# Nanobody mutations at the interface with a DUF6636 protein

The target is a DUF6636 domain-containing protein from *Bradyrhizobium*.

Target sequence: MVCQFYTDNGQGVLRCDIMNMETRPRRPADCDLDYGHAFEMSAKGNAERICTGDTVMDPSLPVLAYGEVWRRAGFTCRSEQAGLTCFNAMQHGFSLARGKQELF

Starting nanobody, numbered sequentially along the chain: QVQLQESGGGLVQAGGSLRLSCVASGRISSFGPGVWFRQAPGKERKFVAAIPRSRILYAESVKGRFTISRDNAKNTVHLQMNSLKPEDTAVYYCHSVLSDDLSDYWGKGTQVTVSS

Computed backbone of the complex, before any changes:
């Protein structure tokens, strides 16, 4: 899994992609792009699975070792052998594993 | 001004239990503190548990022994520590990111010492 942190209009945004999923979701009717691999949230907003044709291309974010916690600008991510869980300052987030992707 | 205050630490024999609490005060969001870390002497501060909304996360070394919970009405998070081992000896820190300013806040820590 690969994550990118960036700032949009003064607010931090976390984008994470998971490319190796056991089951891909059905693409929504209003999505003209790839759907399923990309998850995004602002520091205070809801986490979402997004409609996008790109992937995270900027390797500037480090790969987290298992058990390692990453914290920046209101985000907290924890890497485990099964997957990655990230949450923001409103405690919204996503858990991404090969077998299941959940928003909370 | 925001403060996090831990309590409930102490000296306990191996196999015993302690219940830690962290209370947030000042201008904080309704979500209060949500993450516990610990630091053993000479070691880096390490993750213990977190409870973002309905999701619960534990470090592998504490799964099945520790239980995290939150009382949002009191801006309090608890860590119930059972079956304590000498390797659990550390200063336990409460951490939060507040929604208002996205700043990191840390408590001063509470010492937990587990004797064999």
């Amino acid at each position: 899994m690969v994550c990118q942190f960036y700032t949009d209009n003064g607010q931090g945004v976390l984008r994470c992609d998971i490319m190796n999923m056991e089951t891909r979701p059905r693409r929504p009717a209003d999505c003209d792009l790839d759907y399923g691999h990309a998850f995004e949230m602002s520091a205070k907003g809801n986490a979402e699975r997004i409609c996008t044709g790109d992937t995270v291309m900027d390797p500037s974010l480090p790969v987290l070792a298992y058990g390692e916690v990453w914290r920046r600008a209101g985000f907290t991510c924890r890497s485990e052998q099964a997957g990655l869980t990230c949450f923001n300052a409103m405690q919204h987030g996503f858990s991404l594993a090969r077998g299941k992707q959940e928003l909370f | 001004q925001v403060q996090l205050q831990e309590s409930g630490g102490g000296l306990v024999q191996a196999g015993g239990s302690l219940r830690l609490s962290c209370v947030a005060s000042g201008r904080i969001s309704s979500f209060g503190p949500g993450v516990w870390f610990r630091q053993a002497p000479g070691k880096e501060r390490k993750f213990v548990a977190a409870i973002p909304r309905s999701r619960i996360l534990y470090a592998e070394s504490v799964k099945g022994r520790f239980t995290i919970s939150r009382d949002n009405a009191k801006n309090t998070v608890h860590l119930q520590m059972n079956s304590l081992k000498p390797e659990d000896t550390a200063v336990y820190y409460c951490h939060s990111v507040l929604s208002d300013d996205l700043s990191d806040y840390w408590g001063k820590g509470t010492q937990v010492t587990v004797s064999s």

All structures and binding effects described here are computed, and none has been measured experimentally.

## The CDR3 and CDR1 contacts

The first candidate, S99D in the binder's CDR3, is predicted to be neutral. Aspartate keeps the backbone hydrogen bond that serine makes to target K44 and adds packing against target K44 and M90. It forms no salt bridge with the lysine, and the extra contact brings no evident gain. The starting design remains the baseline.

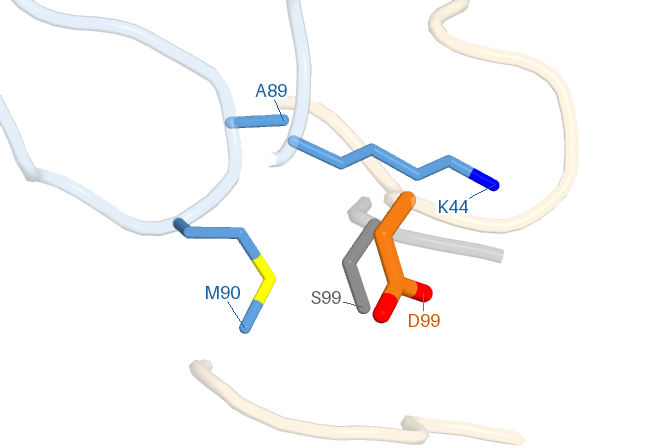
S99D beside target K44, A89 and M90, with the old side chain in gray, the new one in orange and target residues in blue. These views use one predicted model apiece and draw its polar contacts as dashes; only those that persist from model to model count as bonds in the text.

V35L, in CDR1, is predicted to be beneficial. Both side chains pack against target F87, but with leucine present, binder P33 also settles against target F87, A89 and Q91, while binder R53 stops packing on target H92. The longer aliphatic side chain probably improves the fit of CDR1 around the aromatic ring. V35L enters the baseline.

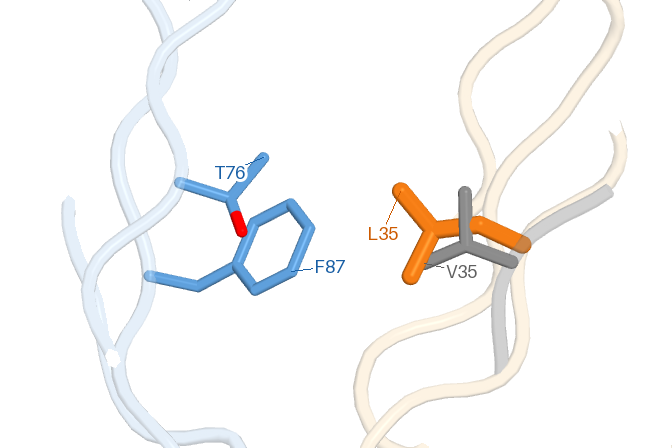
V35L with target T76 and F87.

The prediction for G32S, also in CDR1, is deleterious. Glycine only grazes target A89 and Q91, whereas serine makes a backbone hydrogen bond to Q91. New contacts also appear from binder R53, H95 and L102, but neighboring P33 loses its packing on target F87, A89 and Q91. The loop may need glycine's backbone freedom to seat that proline, and glycine is retained.

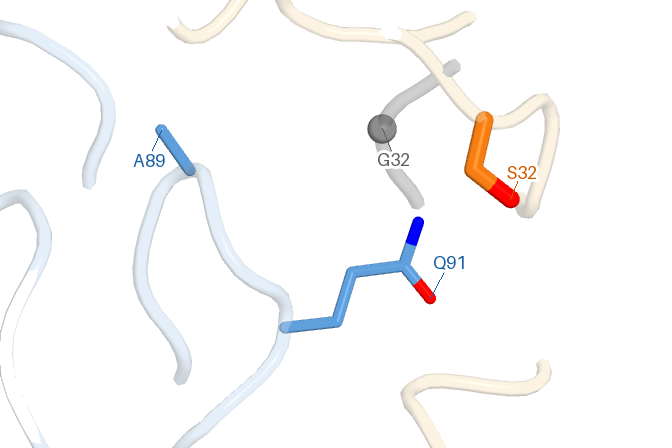
G32S with target A89 and Q91.

Introducing proline into CDR3 with D100P is predicted to be deleterious. The aspartate scarcely reaches target K44. Proline gains a backbone hydrogen bond to it, but binder S99 loses its own, binder L102 leaves target A43, and binder H95 no longer packs on target R71. The rigid ring plausibly shifts the loop, and the mutation is discarded.

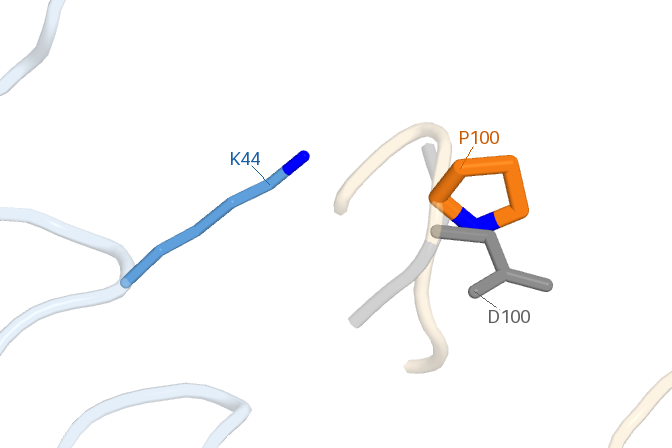
D100P with target K44.

At the same position, D100E has a neutral predicted effect. Glutamate, like aspartate, makes only marginal contact with target K44, so lengthening the acid recruits no new partner. The baseline keeps D100.

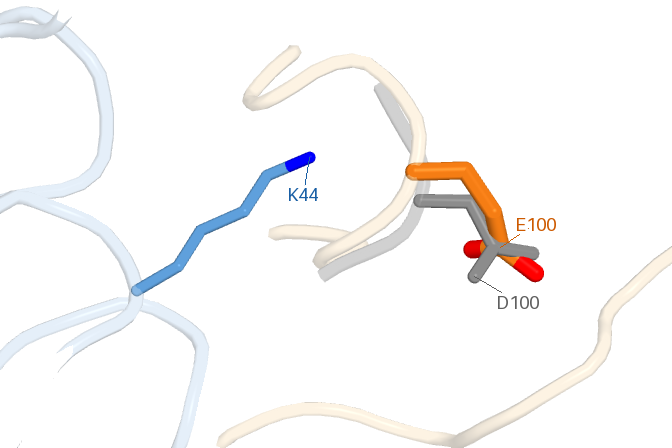
D100E with target K44.

The same exchange further along CDR3, D104E, is predicted to be beneficial. Either acid forms a salt bridge with target R71, and the only contact change elsewhere is that binder H95 stops packing on that arginine. The contacts do not explain the gain, although glutamate's extra methylene may let the ion pair adopt a better geometry. D104E joins V35L in the baseline.

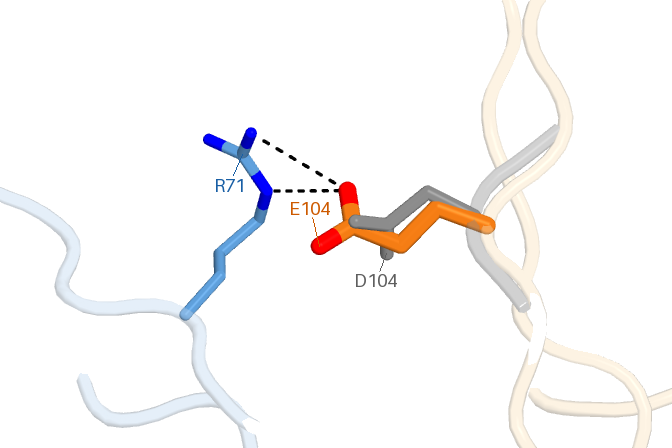
D104E with target R71.

## The surface around target F87 and the adjoining loops

L57Y, in CDR2, is predicted to be strongly deleterious. Tyrosine packs on target T85 as leucine does, but binder R55 loses its hydrogen bond to target S95. That small change hardly accounts for so large a penalty; the rigid ring may simply fit poorly against the target's strands. Leucine stays.

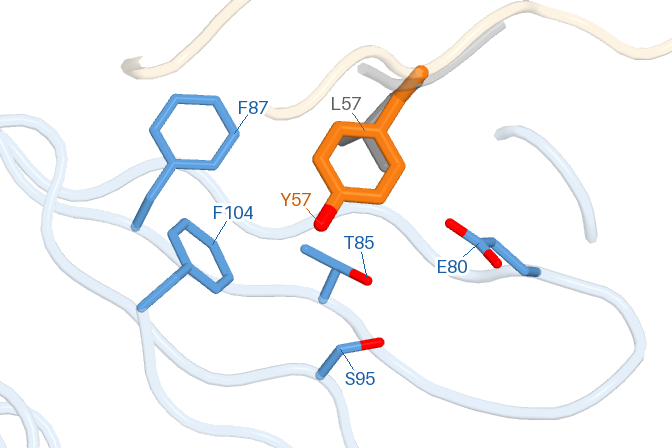
L57Y with target E80, T85, F87, S95 and F104.

A50V adds little bulk to CDR2, yet its predicted effect is strongly deleterious. Alanine lies at the edge of contact with target F87. Valine packs against the ring, while binder L35 ceases to do so. The two side chains appear to compete for limited space, which would leave little room for a branched residue at position 50. The baseline is unchanged.

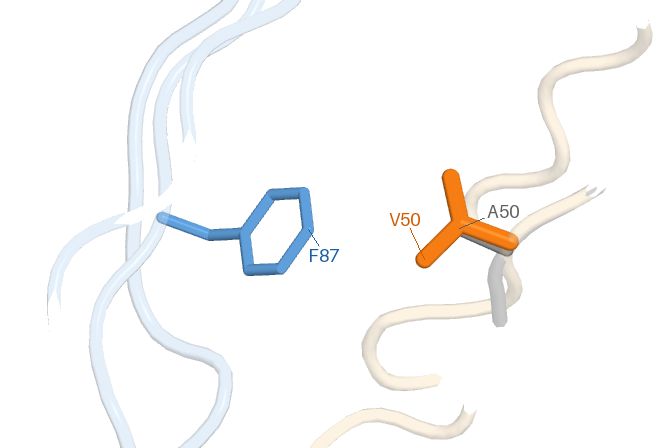
A50V with target F87.

Back in CDR1, G32N is predicted to be deleterious and is set aside. Asparagine makes the backbone hydrogen bond to target Q91 seen with serine, and binder R53 again packs on target H92. However, binder F31 loses its backbone hydrogen bond to Q91, and P33 comes away from target F87 and A89. Both replacements thus disturb the adjacent proline, supporting the inference that this loop's shape depends on glycine.

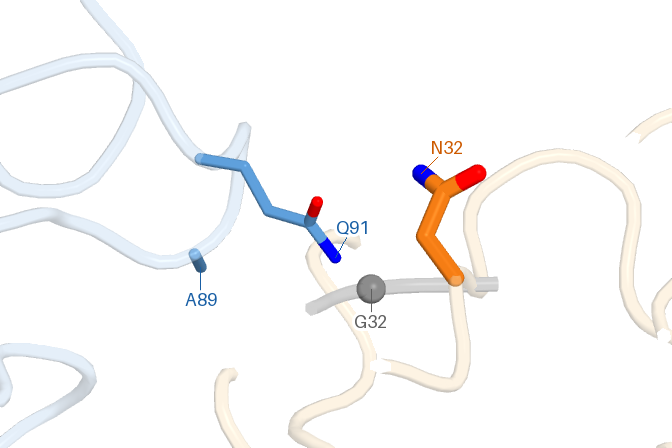
G32N with target A89 and Q91.

For L102W, in CDR3, the predicted outcome is strongly deleterious. Leucine rests against two target loops, touching A43 and K44 in one and A73 and G74 in the other. Tryptophan keeps the first pair but trades the second for target A89. Binder H95 gains a hydrogen bond to target R71, but S99 loses its contacts with target K44 and A89, and R53 loses its bond to the target M90 backbone. The indole seems too large for leucine's niche and is not adopted.

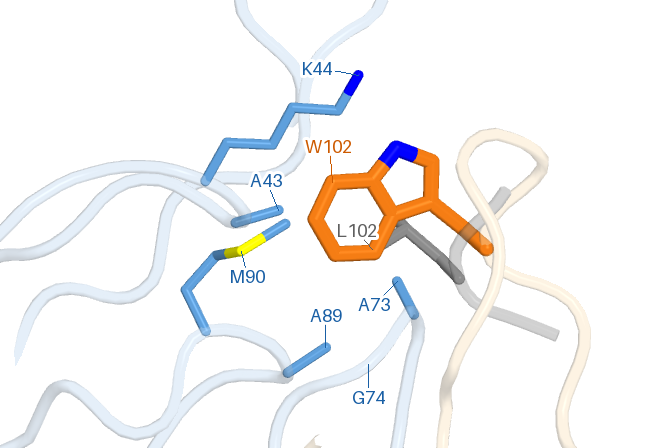
L102W with target A43, K44, A73, G74, A89 and M90.

R55Y, in CDR2, is predicted to be neutral. Arginine hydrogen-bonds to target S95, forms a salt bridge with target E102 and packs on target F104. Tyrosine gives up the salt bridge but keeps the other two interactions and adds packing on S95; elsewhere, binder L102 loses contact with target A43. The ring's packing may offset the missing ion pair, so a positive charge appears dispensable here. The baseline retains arginine.

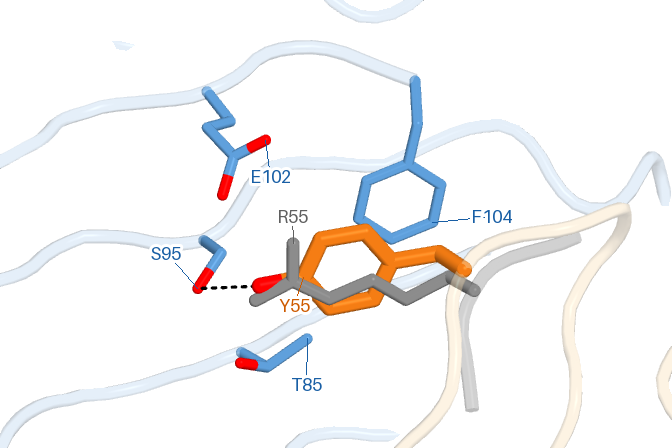
R55Y with target T85, S95, E102 and F104.

The reversion L35V, made with D104E now in place, is predicted to be deleterious. Valine still touches target F87, but binder P33 loses its packing on target A89, and binder R53 returns to packing on target H92. This partly undoes the rearrangement seen with V35L and suggests that leucine helps position its neighbors. L35 is kept.

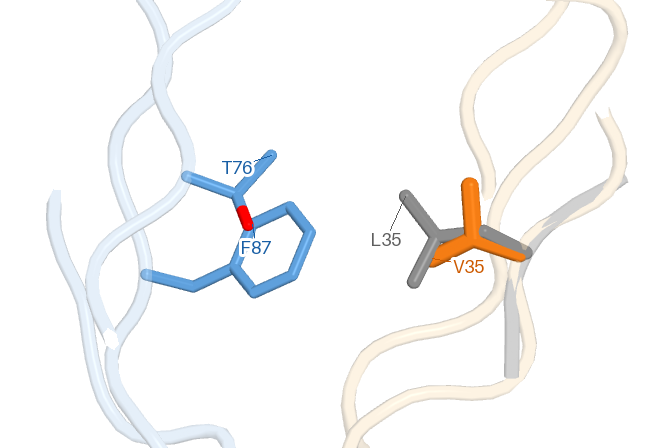
L35V with target T76 and F87.

## CDR2 and CDR3 along the target's C-terminal segment

Despite its added size, P52Y in CDR2 is predicted to be neutral. Tyrosine packs against target F87, Q91 and F104, just as proline does. Binder L35 loses contact with F87, and binder R55 loses its hydrogen bond to target S95. Those same losses accompany the large penalties of A50V and L57Y, respectively, so neither loss is likely to explain those results alone. Proline remains in the baseline.

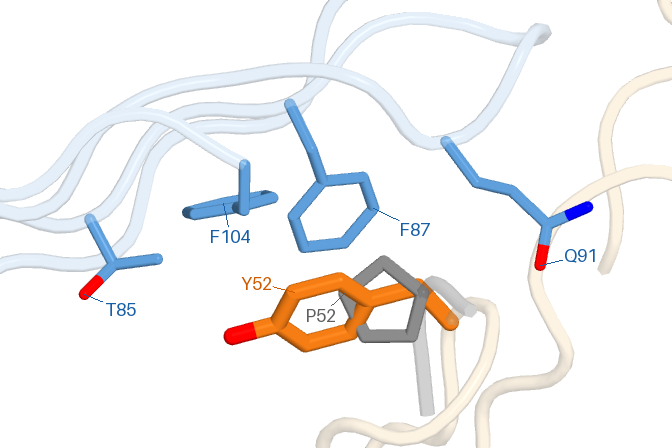
P52Y with target T85, F87, Q91 and F104.

P52R, by contrast, is predicted to be strongly deleterious. Its complex cannot be modelled with confidence, so there are no reliable contacts to compare with proline's. Because tyrosine is tolerated, size alone is an unlikely cause. A flexible, charged side chain may be ill suited to the largely nonpolar patch formed by target F87 and F104. The candidate is dropped.

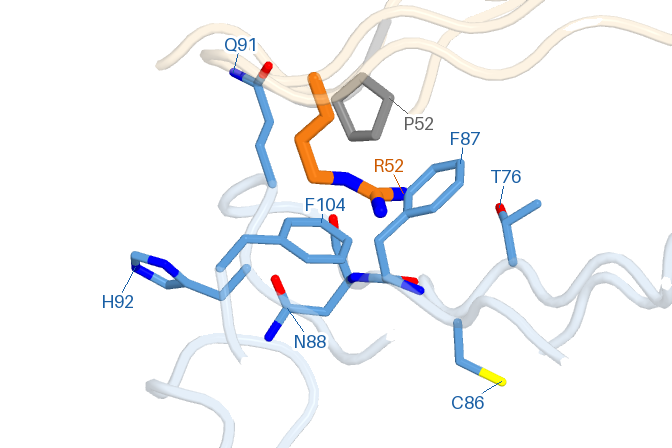
P52R, laid onto the baseline's pose, with target F87, Q91, F104 and nearby residues.

One residue along, R53F has a deleterious predicted effect. Phenylalanine preserves the backbone hydrogen bond and packing with target Q91 and adds packing on target H92. Its ring has no donor group, however, and arginine's hydrogen bond to the target M90 backbone is lost. That polar contact appears to be worth more than the added packing, and R53 stays.

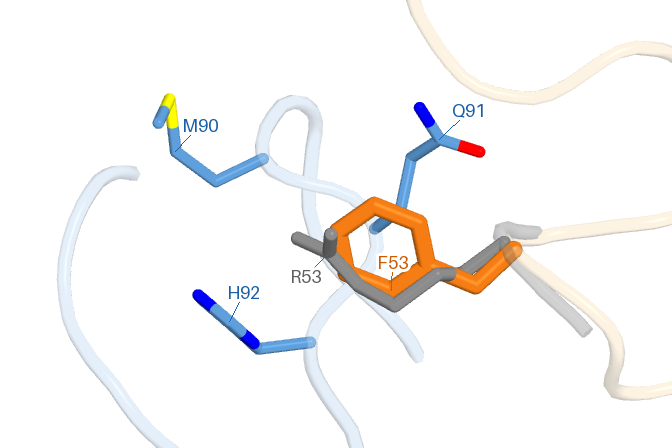
R53F with target M90, Q91 and H92.

Reversing a CDR2 charge with R55D is predicted to be strongly deleterious. Aspartate still hydrogen-bonds to target S95 and touches target F104, but it places a negative charge near target E102, arginine's salt-bridge partner. Since uncharged tyrosine is tolerated, repulsion is a likelier cause than the missing salt bridge alone. The mutation is not carried forward.

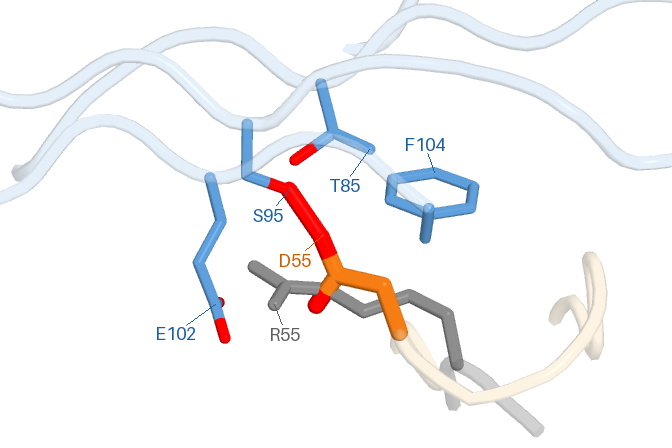
R55D with target T85, S95, E102 and F104.

L98D, in CDR3, is predicted to be beneficial. Neither leucine nor aspartate does more than brush target A89, and the contact changes lie elsewhere. Binder A50 and L57 now pack on target F87, while hydrogen bonds are lost from binder F31 and R70 to target Q91 and from binder S99 to target K44. The cause of the gain is unclear, though a polar residue at this peripheral position may let the nanobody settle more closely around F87. L98D enters the baseline.

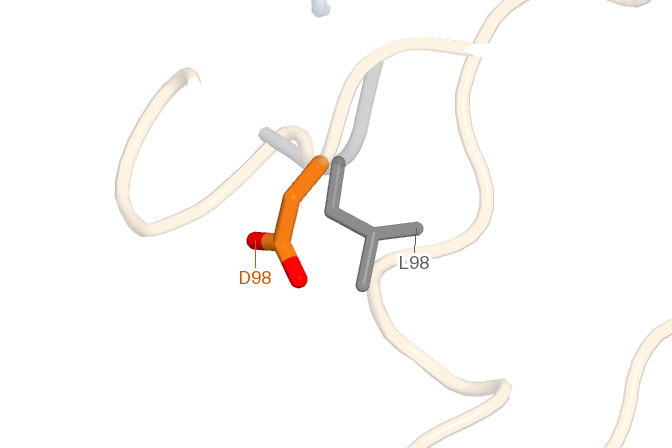
L98D, with no target residue close enough to be drawn.

## The assembled interface

The best design overall carries V35L, L98D and D104E. Its interface is modelled with confidence, and it is predicted to bind far better than the starting nanobody.

Final sequence: QVQLQESGGGLVQAGGSLRLSCVASGRISSFGPGLWFRQAPGKERKFVAAIPRSRILYAESVKGRFTISRDNAKNTVHLQMNSLKPEDTAVYYCHSVDSDDLSEYWGKGTQVTVSS

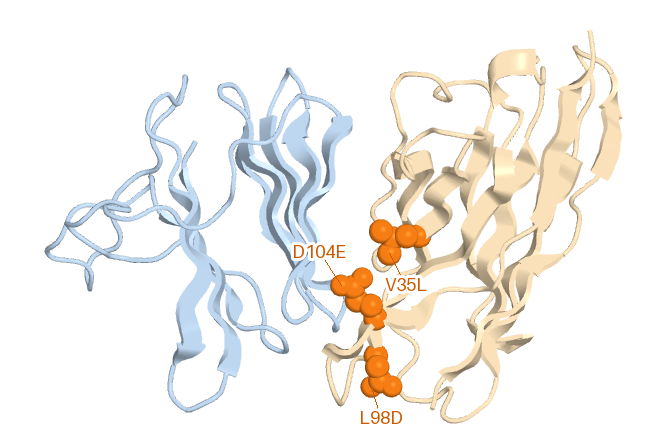
The whole final complex, with the target in pale blue, the binder in pale orange and the side chains that differ from the start as orange spheres.

## What the target wants from a binder

The predictions favor a closely fitted nonpolar surface around target F87, supplied by binder P33, L35, A50, P52 and L57. Leucine is preferred to valine at 35, alanine to valine at 50, and leucine to tyrosine at 57. Position 52 accepts proline or tyrosine but not arginine. Glycine at 32 is favored over serine and asparagine, probably because it helps seat P33.

Around this core, the predictions favor matched polar partners. Arginine at binder position 53 hydrogen-bonds to the target M90 backbone and, in the final model, to target H92. Position 55 takes arginine or tyrosine against target S95 and F104, and should avoid an acid near target E102. Target R71 is better served by glutamate than by aspartate at binder position 104. Framework residues F47, against target V69 and R78, and W106, against target R71, add packing, although neither is varied here.

Elsewhere in CDR3, the models favor leucine at 102 against the target loops bearing A43 and A73, and aspartate over leucine at the peripheral position 98. Tryptophan at 102 and proline at 100 are best avoided. Throughout, a new contact at the mutated residue is a poor guide to predicted benefit unless the surrounding residues also keep a good fit.